# A minibinder against a minor capsid protein

Our target is a minor capsid protein, or possibly one domain of it. The site is a largely helical surface, where aromatic and aliphatic side chains lie among charged ones.

The target sequence: MASGAMSRLAATEYQREAIRFAGKYAGYYAELGRLWRAGKMTDAQYVRLCVELERAGHDGSASLAARFVQDFRRLNGVDPGLIVYDEFDAAAALARSFSTMKILKSDPDRVNDTIDAMAAGVNRAVMNAGRDTVEWSAGAQGRSWRRVTDGDPCAFCAMLATRSDYTTRERALTTGHTRRHKRGGKRPFGSKYHDHCGCTVVEVVGPWEPNRADAEYQRTYEKAREWVDGHGLQQSPGNILKAMRTVGGMR

Our starting binder, 90 residues long: MSKYELTPEQEKLLVEAFRGVATGKMSPKTKKVIKRLKNLLGEKEFNKKVKLIKEGYKKYKTDEEILEFLKKDDAMKARAFLIVILADIS

The predicted pose of the binder on its target:
């Protein structure tokens, strides 16, 4: 039987792998954009290769997450059970490649900004493939999941990580939305992620012990709640987030 | 300046993919990926990319020489192909 500290460390190790993996694909995607801009492929070739690249990144990230889910369940003395891989959204990938071309046709001086923005979007999409695979797999077993920070979270990610143990009810509410709305803005509150976010998802199974950074974010969250009360404000997610930025000096 | 440049590790993998395509010494997984790319791009374009890679392989030996070759005009067209192979086998 694993200790809570061993479980927390396993989550950190998976997170490092997931972040490194997604970063590779963001780099590959940016390079394709630069090669297209340099005239080294046709528009049709660019679009096709971009979609294939995102499919490979998505499927690889989902596989990494699936292995993590299995290994984490085994670490905690639980049978591997059901694994539900996230499904690749080819339409979203296609749209991203078209947006790149549209923007650069209308404003050819925005090459670096556009390429960076689209690569950041791919980084998030590849990370989300893993996040969603953990969420779907936990839900398939009737379990909840929690968010785990990367040690340099924005205030939003830190706040959500202190609210660990998302319930099966919250999981059920998120399931349908994530399949169709990877463009942002439509994911449930607990499943939203920024382009540069390194936070990952961990199934709630077995003992769990926060690390030092987790404890620091918990203290910042508590101070933020006190700040909100002291200013006569409601304890809404928006007010708490503003307070965390103020009292914690967070993004 | 772009925030998303290929890392030295990624460039090393690019060289490995180059040599694999040139020699035909590839895993069954990589061969499957290459077959999919041949269908995606069409046999004529695929064969052009492979020819460029094989010609470069005859001429350039070190990792640095191969990376510099893949930055030259027509050889850059093969670079995009190798990137997608790398992505699919990673």
């Amino acid at each position: 039987m694993a200790s809570g500290a061993m479980s927390r460390l396993a989550a950190t190790e998976y997170q490092r792998e997931a972040i490194r993996f997604a970063g590779k694909y963001a780099g590959y995607y940016a390079e394709l954009g630069r090669l297209w801009r340099a005239g080294k492929m046709t528009d049709a070739q660019y679009v096709r290769l971009c979609v294939e690249l995102e499919r490979a990144g998505h499927d690889g990230s989902a596989s990494l997450a699936a292995r993590f889910v299995q290994d984490f369940r085994r670490l905690n003395g639980v049978d591997p059970g059901l694994i539900v891989y996230d499904e690749f959204d080819a339409a979203a990938a296609l749209a991203r490649s078209f947006s790149t071309m549209k923007i650069l046709k209308s404003d050819p001086d925005r090459v670096n900004d556009t390429i960076d923005a689209m690569a950041a979007g791919v980084n998030r999409a590849v990370m989300n493939a893993g996040r969603d695979t953990v969420e779907w797999s936990a839900g398939a077993q009737g379990r909840s999941w929690r968010r785990v920070t990367d040690g340099d979270p924005c205030a939003f990610c830190a706040m959500l990580a202190t609210r660990s143990d998302y319930t099966t009810r919250e999981r059920a509410l998120t399931t349908g939305h994530t399949r169709r709305h990877k463009r942002g803005g439509k994911r449930p509150f607990g499943s939203k992620y920024h382009d540069h976010c390194g936070c990952t998802v961990v199934e709630v199974v077995g003992p769990w012990e926060p690390n030092r950074a987790d404890a620091e974010y918990q203290r910042t969250y508590e101070k933020a709640r006190e700040w909100v009360d002291g200013h006569g404000l409601q304890q809404s997610p928006g007010n708490i987030l503003k307070a965390m930025r103020t009292v914690g000096g967070m993004r | 300046m772009s925030k998303y440049e290929l890392t030295p590790e990624q460039e090393k993998l690019l060289v490995e993919a180059f040599r694999g395509v040139a020699t035909g010494k590839m895993s069954p997984k990589t061969k499957k990926v290459i077959k999919r790319l041949k269908n995606l791009l069409g046999e004529k374009e695929f064969n052009k990319k492979v020819k460029l890679i094989k010609e470069g392989y005859k001429k350039y030996k070190t990792d640095e020489e191969i990376l510099e070759f893949l930055k030259k005009d027509d050889a850059m067209k093969a670079r995009a192909f190798l990137i997608v192979i790398l992505a699919d086998i990673s």

The binder meets this site mainly through its N-terminal loop, its second helix and its fifth. Every structure and binding change here is computed, not measured. We compare each mutant with the incumbent, the best design so far.

## 1. K to L at position 77

Scoring K to L at position 77 predicts much poorer binding. In the binder's fifth helix, K77 rests against target K40. With leucine, no reliable bound arrangement emerges, so we cannot follow the contacts. Perhaps a shorter, branched side chain fits this spot badly.

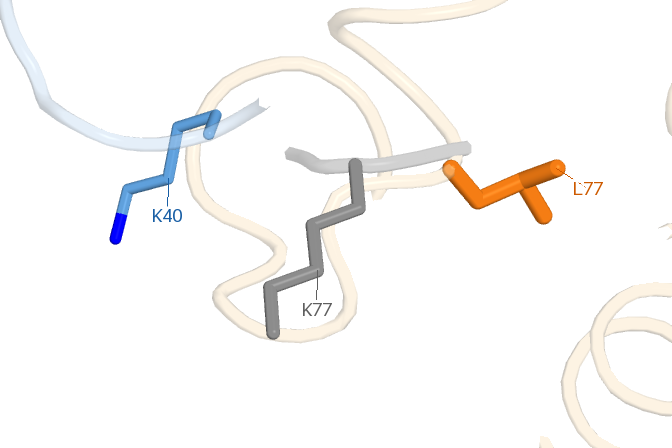
K to L at binder position 77, overlaid on the earlier pose beside target K40, with the old side chain gray, the new one orange and target residues blue. These views use one predicted model apiece and draw its polar contacts as dashes; some don't hold up in repeat predictions, and the text doesn't count them.

## 2. M to I at position 76

The variant with M to I at position 76 is predicted to lose a great deal of affinity. Binder M76 lies against target L35 and K40, whereas the mutant cannot be placed with confidence. Isoleucine is hydrophobic too, but branches near the backbone and may lack the reach and flexibility needed.

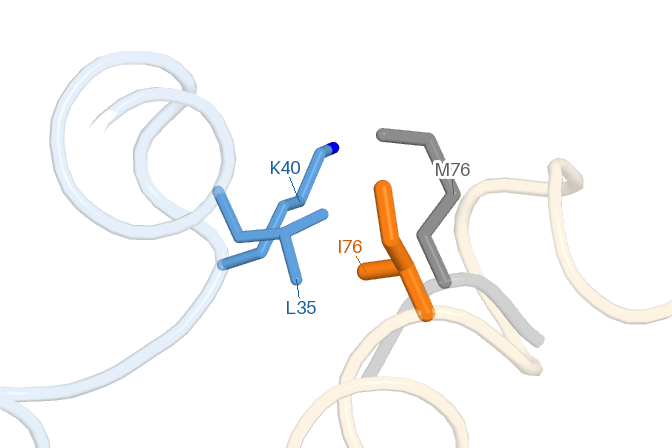
M to I at binder position 76, with target L35 and K40.

## 3. K to E at position 77

With K to E at position 77, the complex is likely looser than the incumbent's. We might expect glutamate to attract target K40, yet it only grazes it, although binder L40 gains a backbone hydrogen bond to target R48. Both replacements at 77 suggest that lysine's long chain is useful for packing.

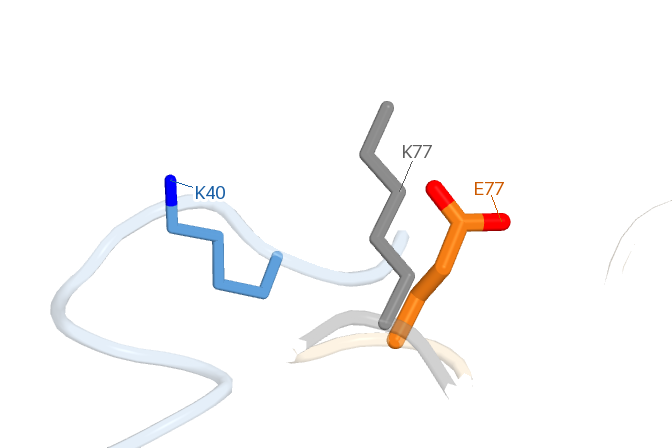
K to E at binder position 77, with target K40.

## 4. Q to W at position 10

Scoring Q to W at position 10 suggests far weaker binding. From the binder's first helix, Q10 hydrogen-bonds to the backbone of target K24 and leans on target Y28. The mutant's placement is uncertain. A bulky indole probably cannot reproduce the amide's bonding geometry.

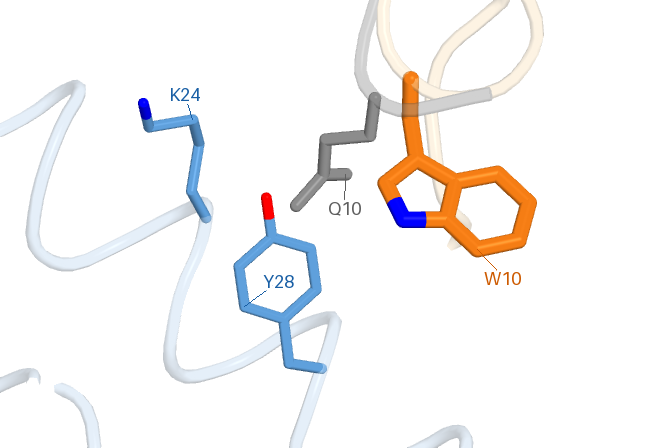
Q to W at binder position 10, with target K24 and Y28.

## 5. L to N at position 37

The mutant with L to N at position 37 loses much of its predicted affinity. Binder L37, in the second helix, only brushes target L49 and E52, and the mutant has no dependable pose. Such faint contacts hardly explain the drop. Asparagine, polar and a poor helix former, may unsettle the binder itself.

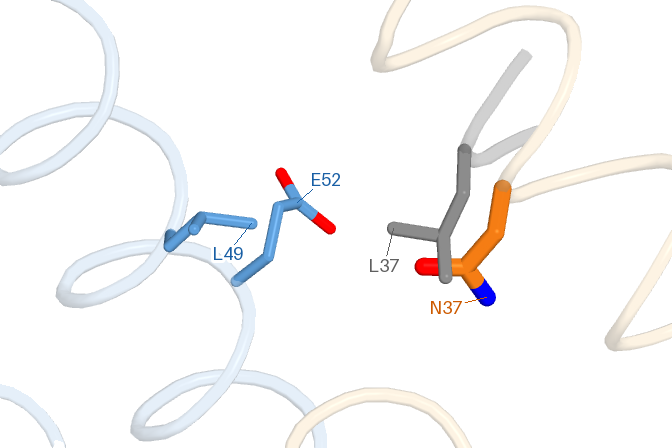
L to N at binder position 37, with target L49 and E52.

## 6. R to L at position 79

With R to L at position 79, the complex is likely about as tight as the incumbent's. Binder R79 forms a salt bridge with target E31 and touches target L35. Leucine holds no lasting target contact, but the binder also sits differently, so we cannot conclude that the bridge is dispensable in the original pose. We keep arginine.

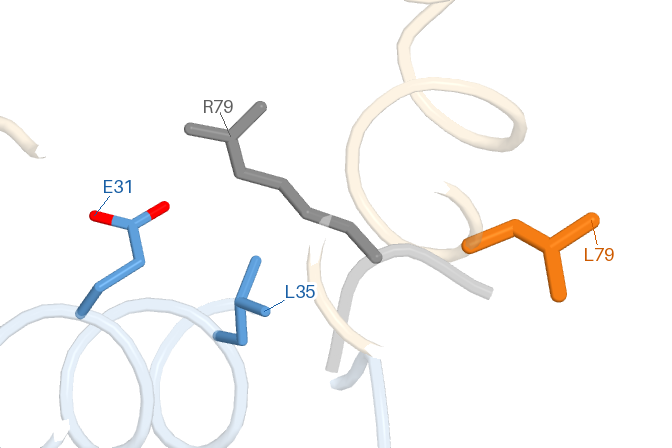
R to L at binder position 79, with target E31 and L35.

## 7. A to G at position 87

Scoring A to G at position 87 suggests essentially unchanged binding. Losing the methyl group removes packing against target Y25 and Y28, but the backbone hydrogen bond to Y25 survives. Nearby contacts reshuffle, with binder L41 reaching target Q45 and binder D88 no longer packing against target E52. The methyl seems optional, though the incumbent stays.

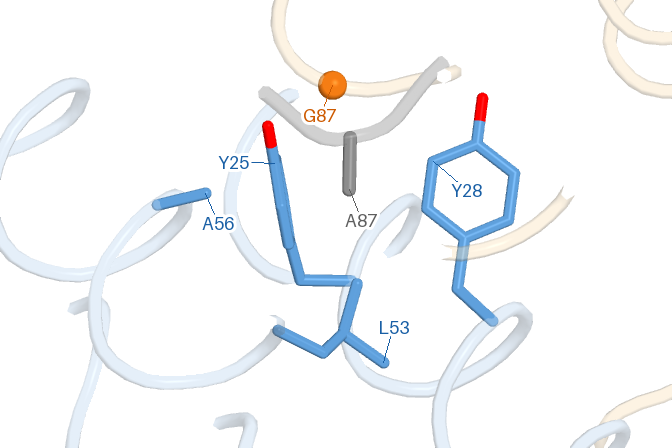
A to G at binder position 87, with target Y25, Y28, L53 and A56.

## 8. L to P at position 6

The variant with L to P at position 6 suffers a large loss of predicted affinity. In the binder's N-terminal loop, L6 covers target G27, Y28 and E31. Proline yields no trustworthy complex. It offers less hydrophobic reach and constrains the backbone, and either could matter.

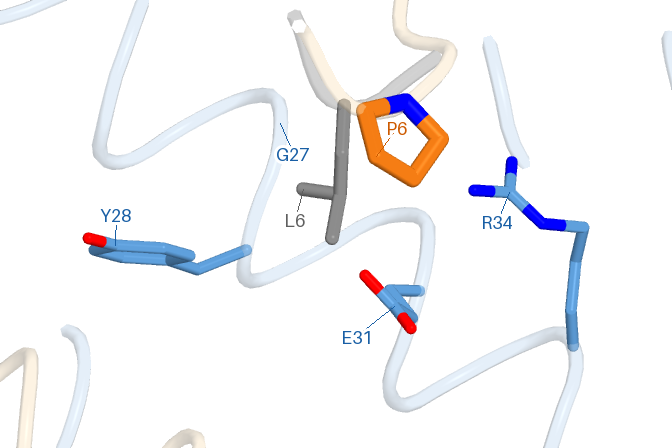
L to P at binder position 6, with target G27, Y28, E31 and R34.

## 9. R to K at position 79

With R to K at position 79, the complex is likely tighter, and this mutant becomes the incumbent. Lysine keeps the salt bridge to target E31 and the contact with target L35, and adds packing against E31. Its slimmer tip may fit more snugly. Farther off, binder Y4 takes over from binder K3 in hydrogen-bonding to target H196, while K3 gains packing on target D116.

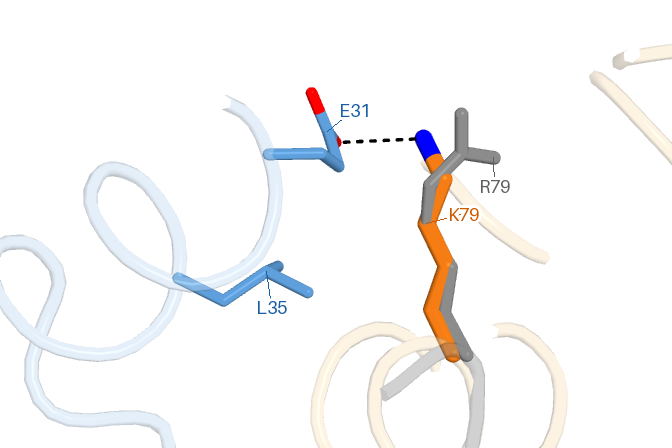
R to K at binder position 79, with target E31 and L35.

## 10. D to N at position 73

Scoring D to N at position 73 predicts much weaker binding. In our new incumbent, binder D73 makes a salt bridge with target K40. The mutant finds no convincing pose. Because asparagine is nearly the same size but neutral, the missing charge is the natural suspect.

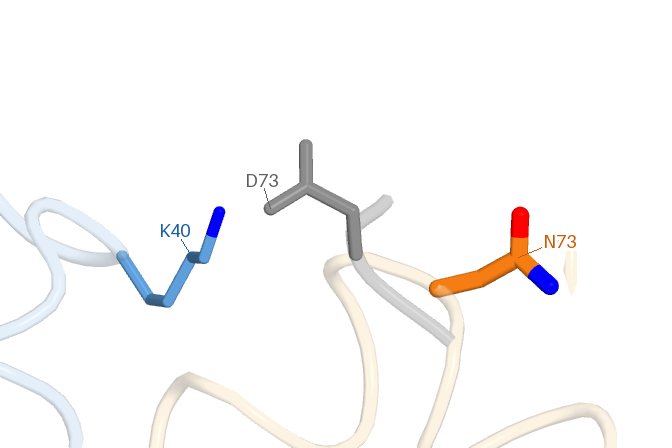
D to N at binder position 73, overlaid on the earlier pose beside target K40.

## 11. L to A at position 6

The mutant with L to A at position 6 is expected to lose affinity heavily. Binder L6 now sits against target Y28 and E31, and with alanine the docking becomes uncertain. Alanine lacks proline's ring constraint, so the likelier common cause is the loss of leucine's hydrophobic bulk.

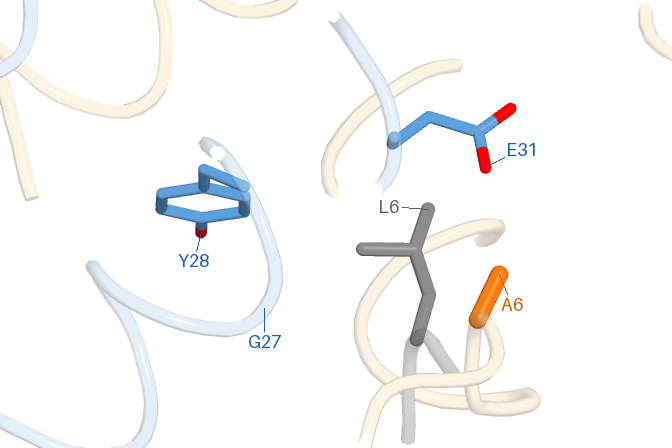
L to A at binder position 6, with target G27, Y28 and E31.

## 12. S to T at position 2

With S to T at position 2, the complex is likely no different in strength from the incumbent's. Binder S2 hydrogen-bonds to target R34 and D116. Threonine instead packs against target N112, and binder L41 picks up contact with target L49. The gains may offset the lost bonds, and we keep serine.

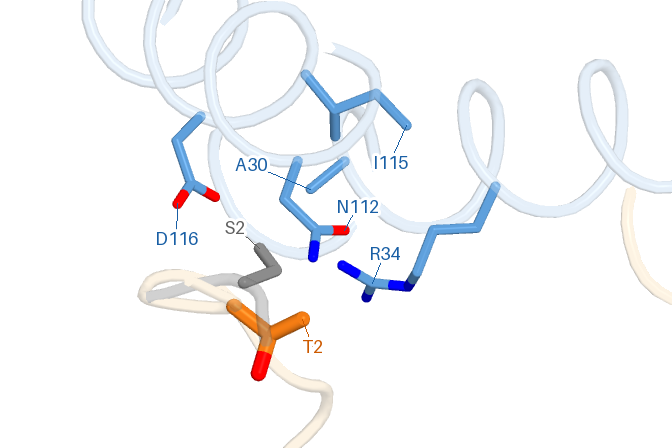
S to T at binder position 2, with target A30, R34, N112, I115 and D116.

## 13. D to N at position 88

Scoring D to N at position 88 suggests better binding, and we carry this mutation forward alongside K79. Binder D88 puts a negative charge right beside target E52. Asparagine hydrogen-bonds to that glutamate instead, and binder L40 gains packing against it. Exchanging repulsion for a hydrogen bond plausibly explains the gain.

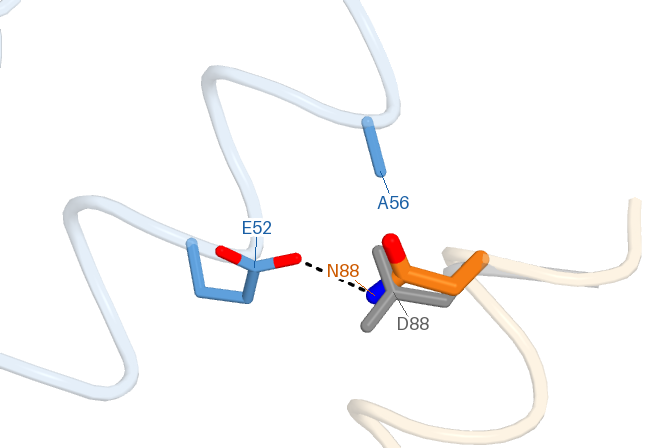
D to N at binder position 88, with target E52 and A56.

## 14. D to H at position 73

The variant with D to H at position 73 shows a steep fall in predicted affinity. Histidine cannot replace binder D73 in the salt bridge to target K40, and the bound arrangement is unresolved. Two differently shaped replacements now point toward a need for negative charge.

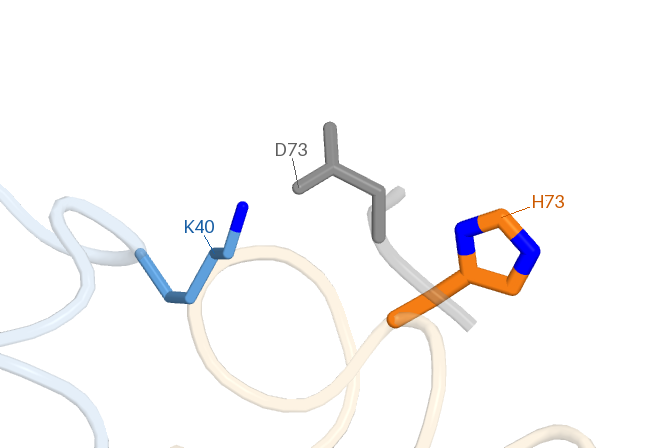
D to H at binder position 73, overlaid on the earlier pose beside target K40.

## 15. E to L at position 45

With E to L at position 45, the complex is likely as tight as before. In the binder's third helix, E45 scarcely reaches target Q45, while leucine settles against it. A hydrophobic contact with a polar residue at the margin apparently adds little, so the incumbent stands.

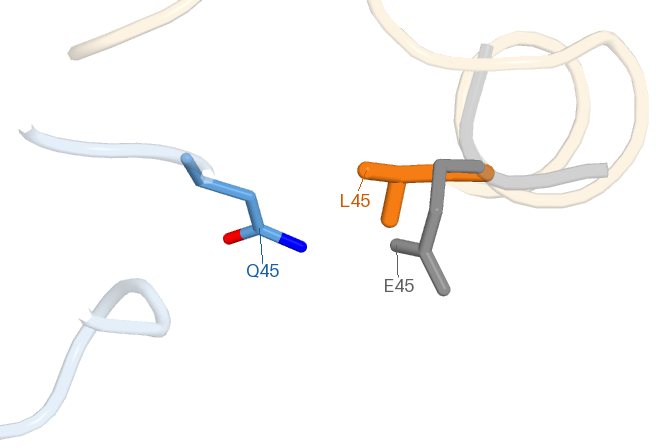
E to L at binder position 45, with target Q45.

## 16. M to I at position 76

Scoring M to I at position 76, now with binder K79 and N88 present, again predicts far poorer binding. This time isoleucine touches target L35 and K40, just as methionine does. The contacts alone don't explain the loss, though side-chain shape or isoleucine's weaker preference for helices might.

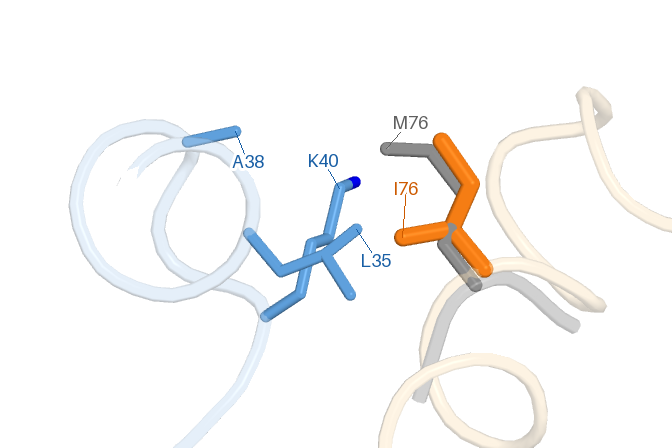
M to I at binder position 76, with target L35, A38 and K40.

## 17. I to M at position 83

The mutant with I to M at position 83 loses predicted affinity. Both residues pack against target Y28, E31 and L32. However, binder L86 loses its contact with target Y28, while binder Y4 gains packing on target H196. The stiffer isoleucine may seat this end of the fifth helix better, and we retain it.

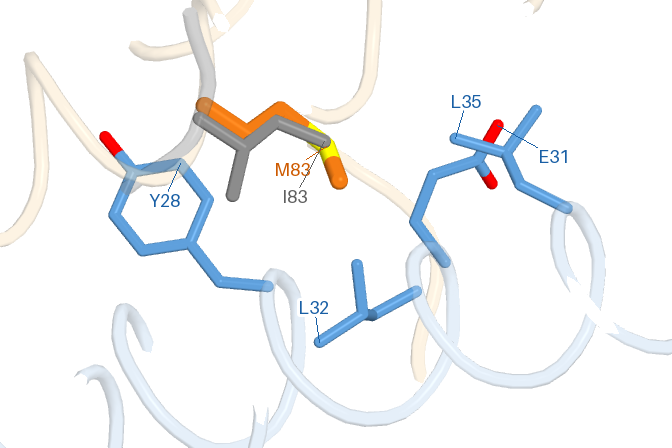
I to M at binder position 83, with target Y28, E31, L32 and L35.

## What this target wants

Our best design carries two mutations, R to K at position 79 and D to N at position 88. It is predicted to bind far better than the start, with a confidently modelled interface.

Its sequence: MSKYELTPEQEKLLVEAFRGVATGKMSPKTKKVIKRLKNLLGEKEFNKKVKLIKEGYKKYKTDEEILEFLKKDDAMKAKAFLIVILANIS

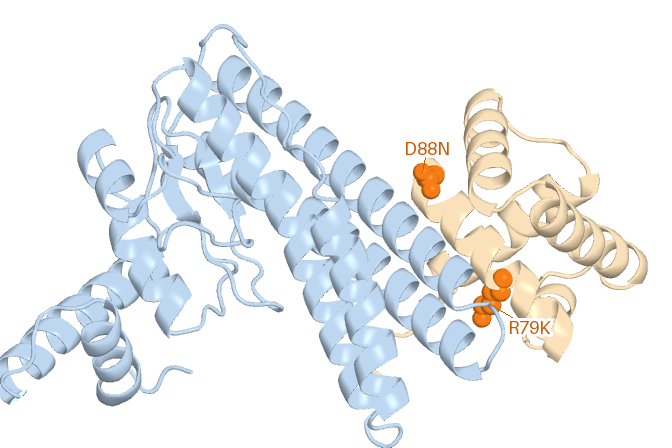
The final complex, with the target pale blue, the binder pale orange and the side chains that differ from the start as orange spheres.

The predictions favor hydrophobic cover around target Y28, from leucine at binder position 6 and isoleucine at 83, with glutamine at 10 bonding to the backbone of target K24. Around target K40, they favor an acid at binder position 73, flexible methionine at 76 and lysine at 77. Target E31 suits lysine at binder position 79, and target E52 suits a neutral amide at 88.

Binder Y4, lying against target A26, A119 and A120, and binder R36, paired with target E52, also contribute to the modelled interface, though neither is tested here. Binder positions 2, 45 and 87 each tolerate the one replacement tried.

As for what to avoid, the predictions argue against shrinking binder L6, putting tryptophan at 10, making L37 polar, neutralizing D73 or placing aspartate at 88 beside target E52. They also caution against treating methionine and isoleucine as interchangeable, since each of the two swaps lowers predicted affinity.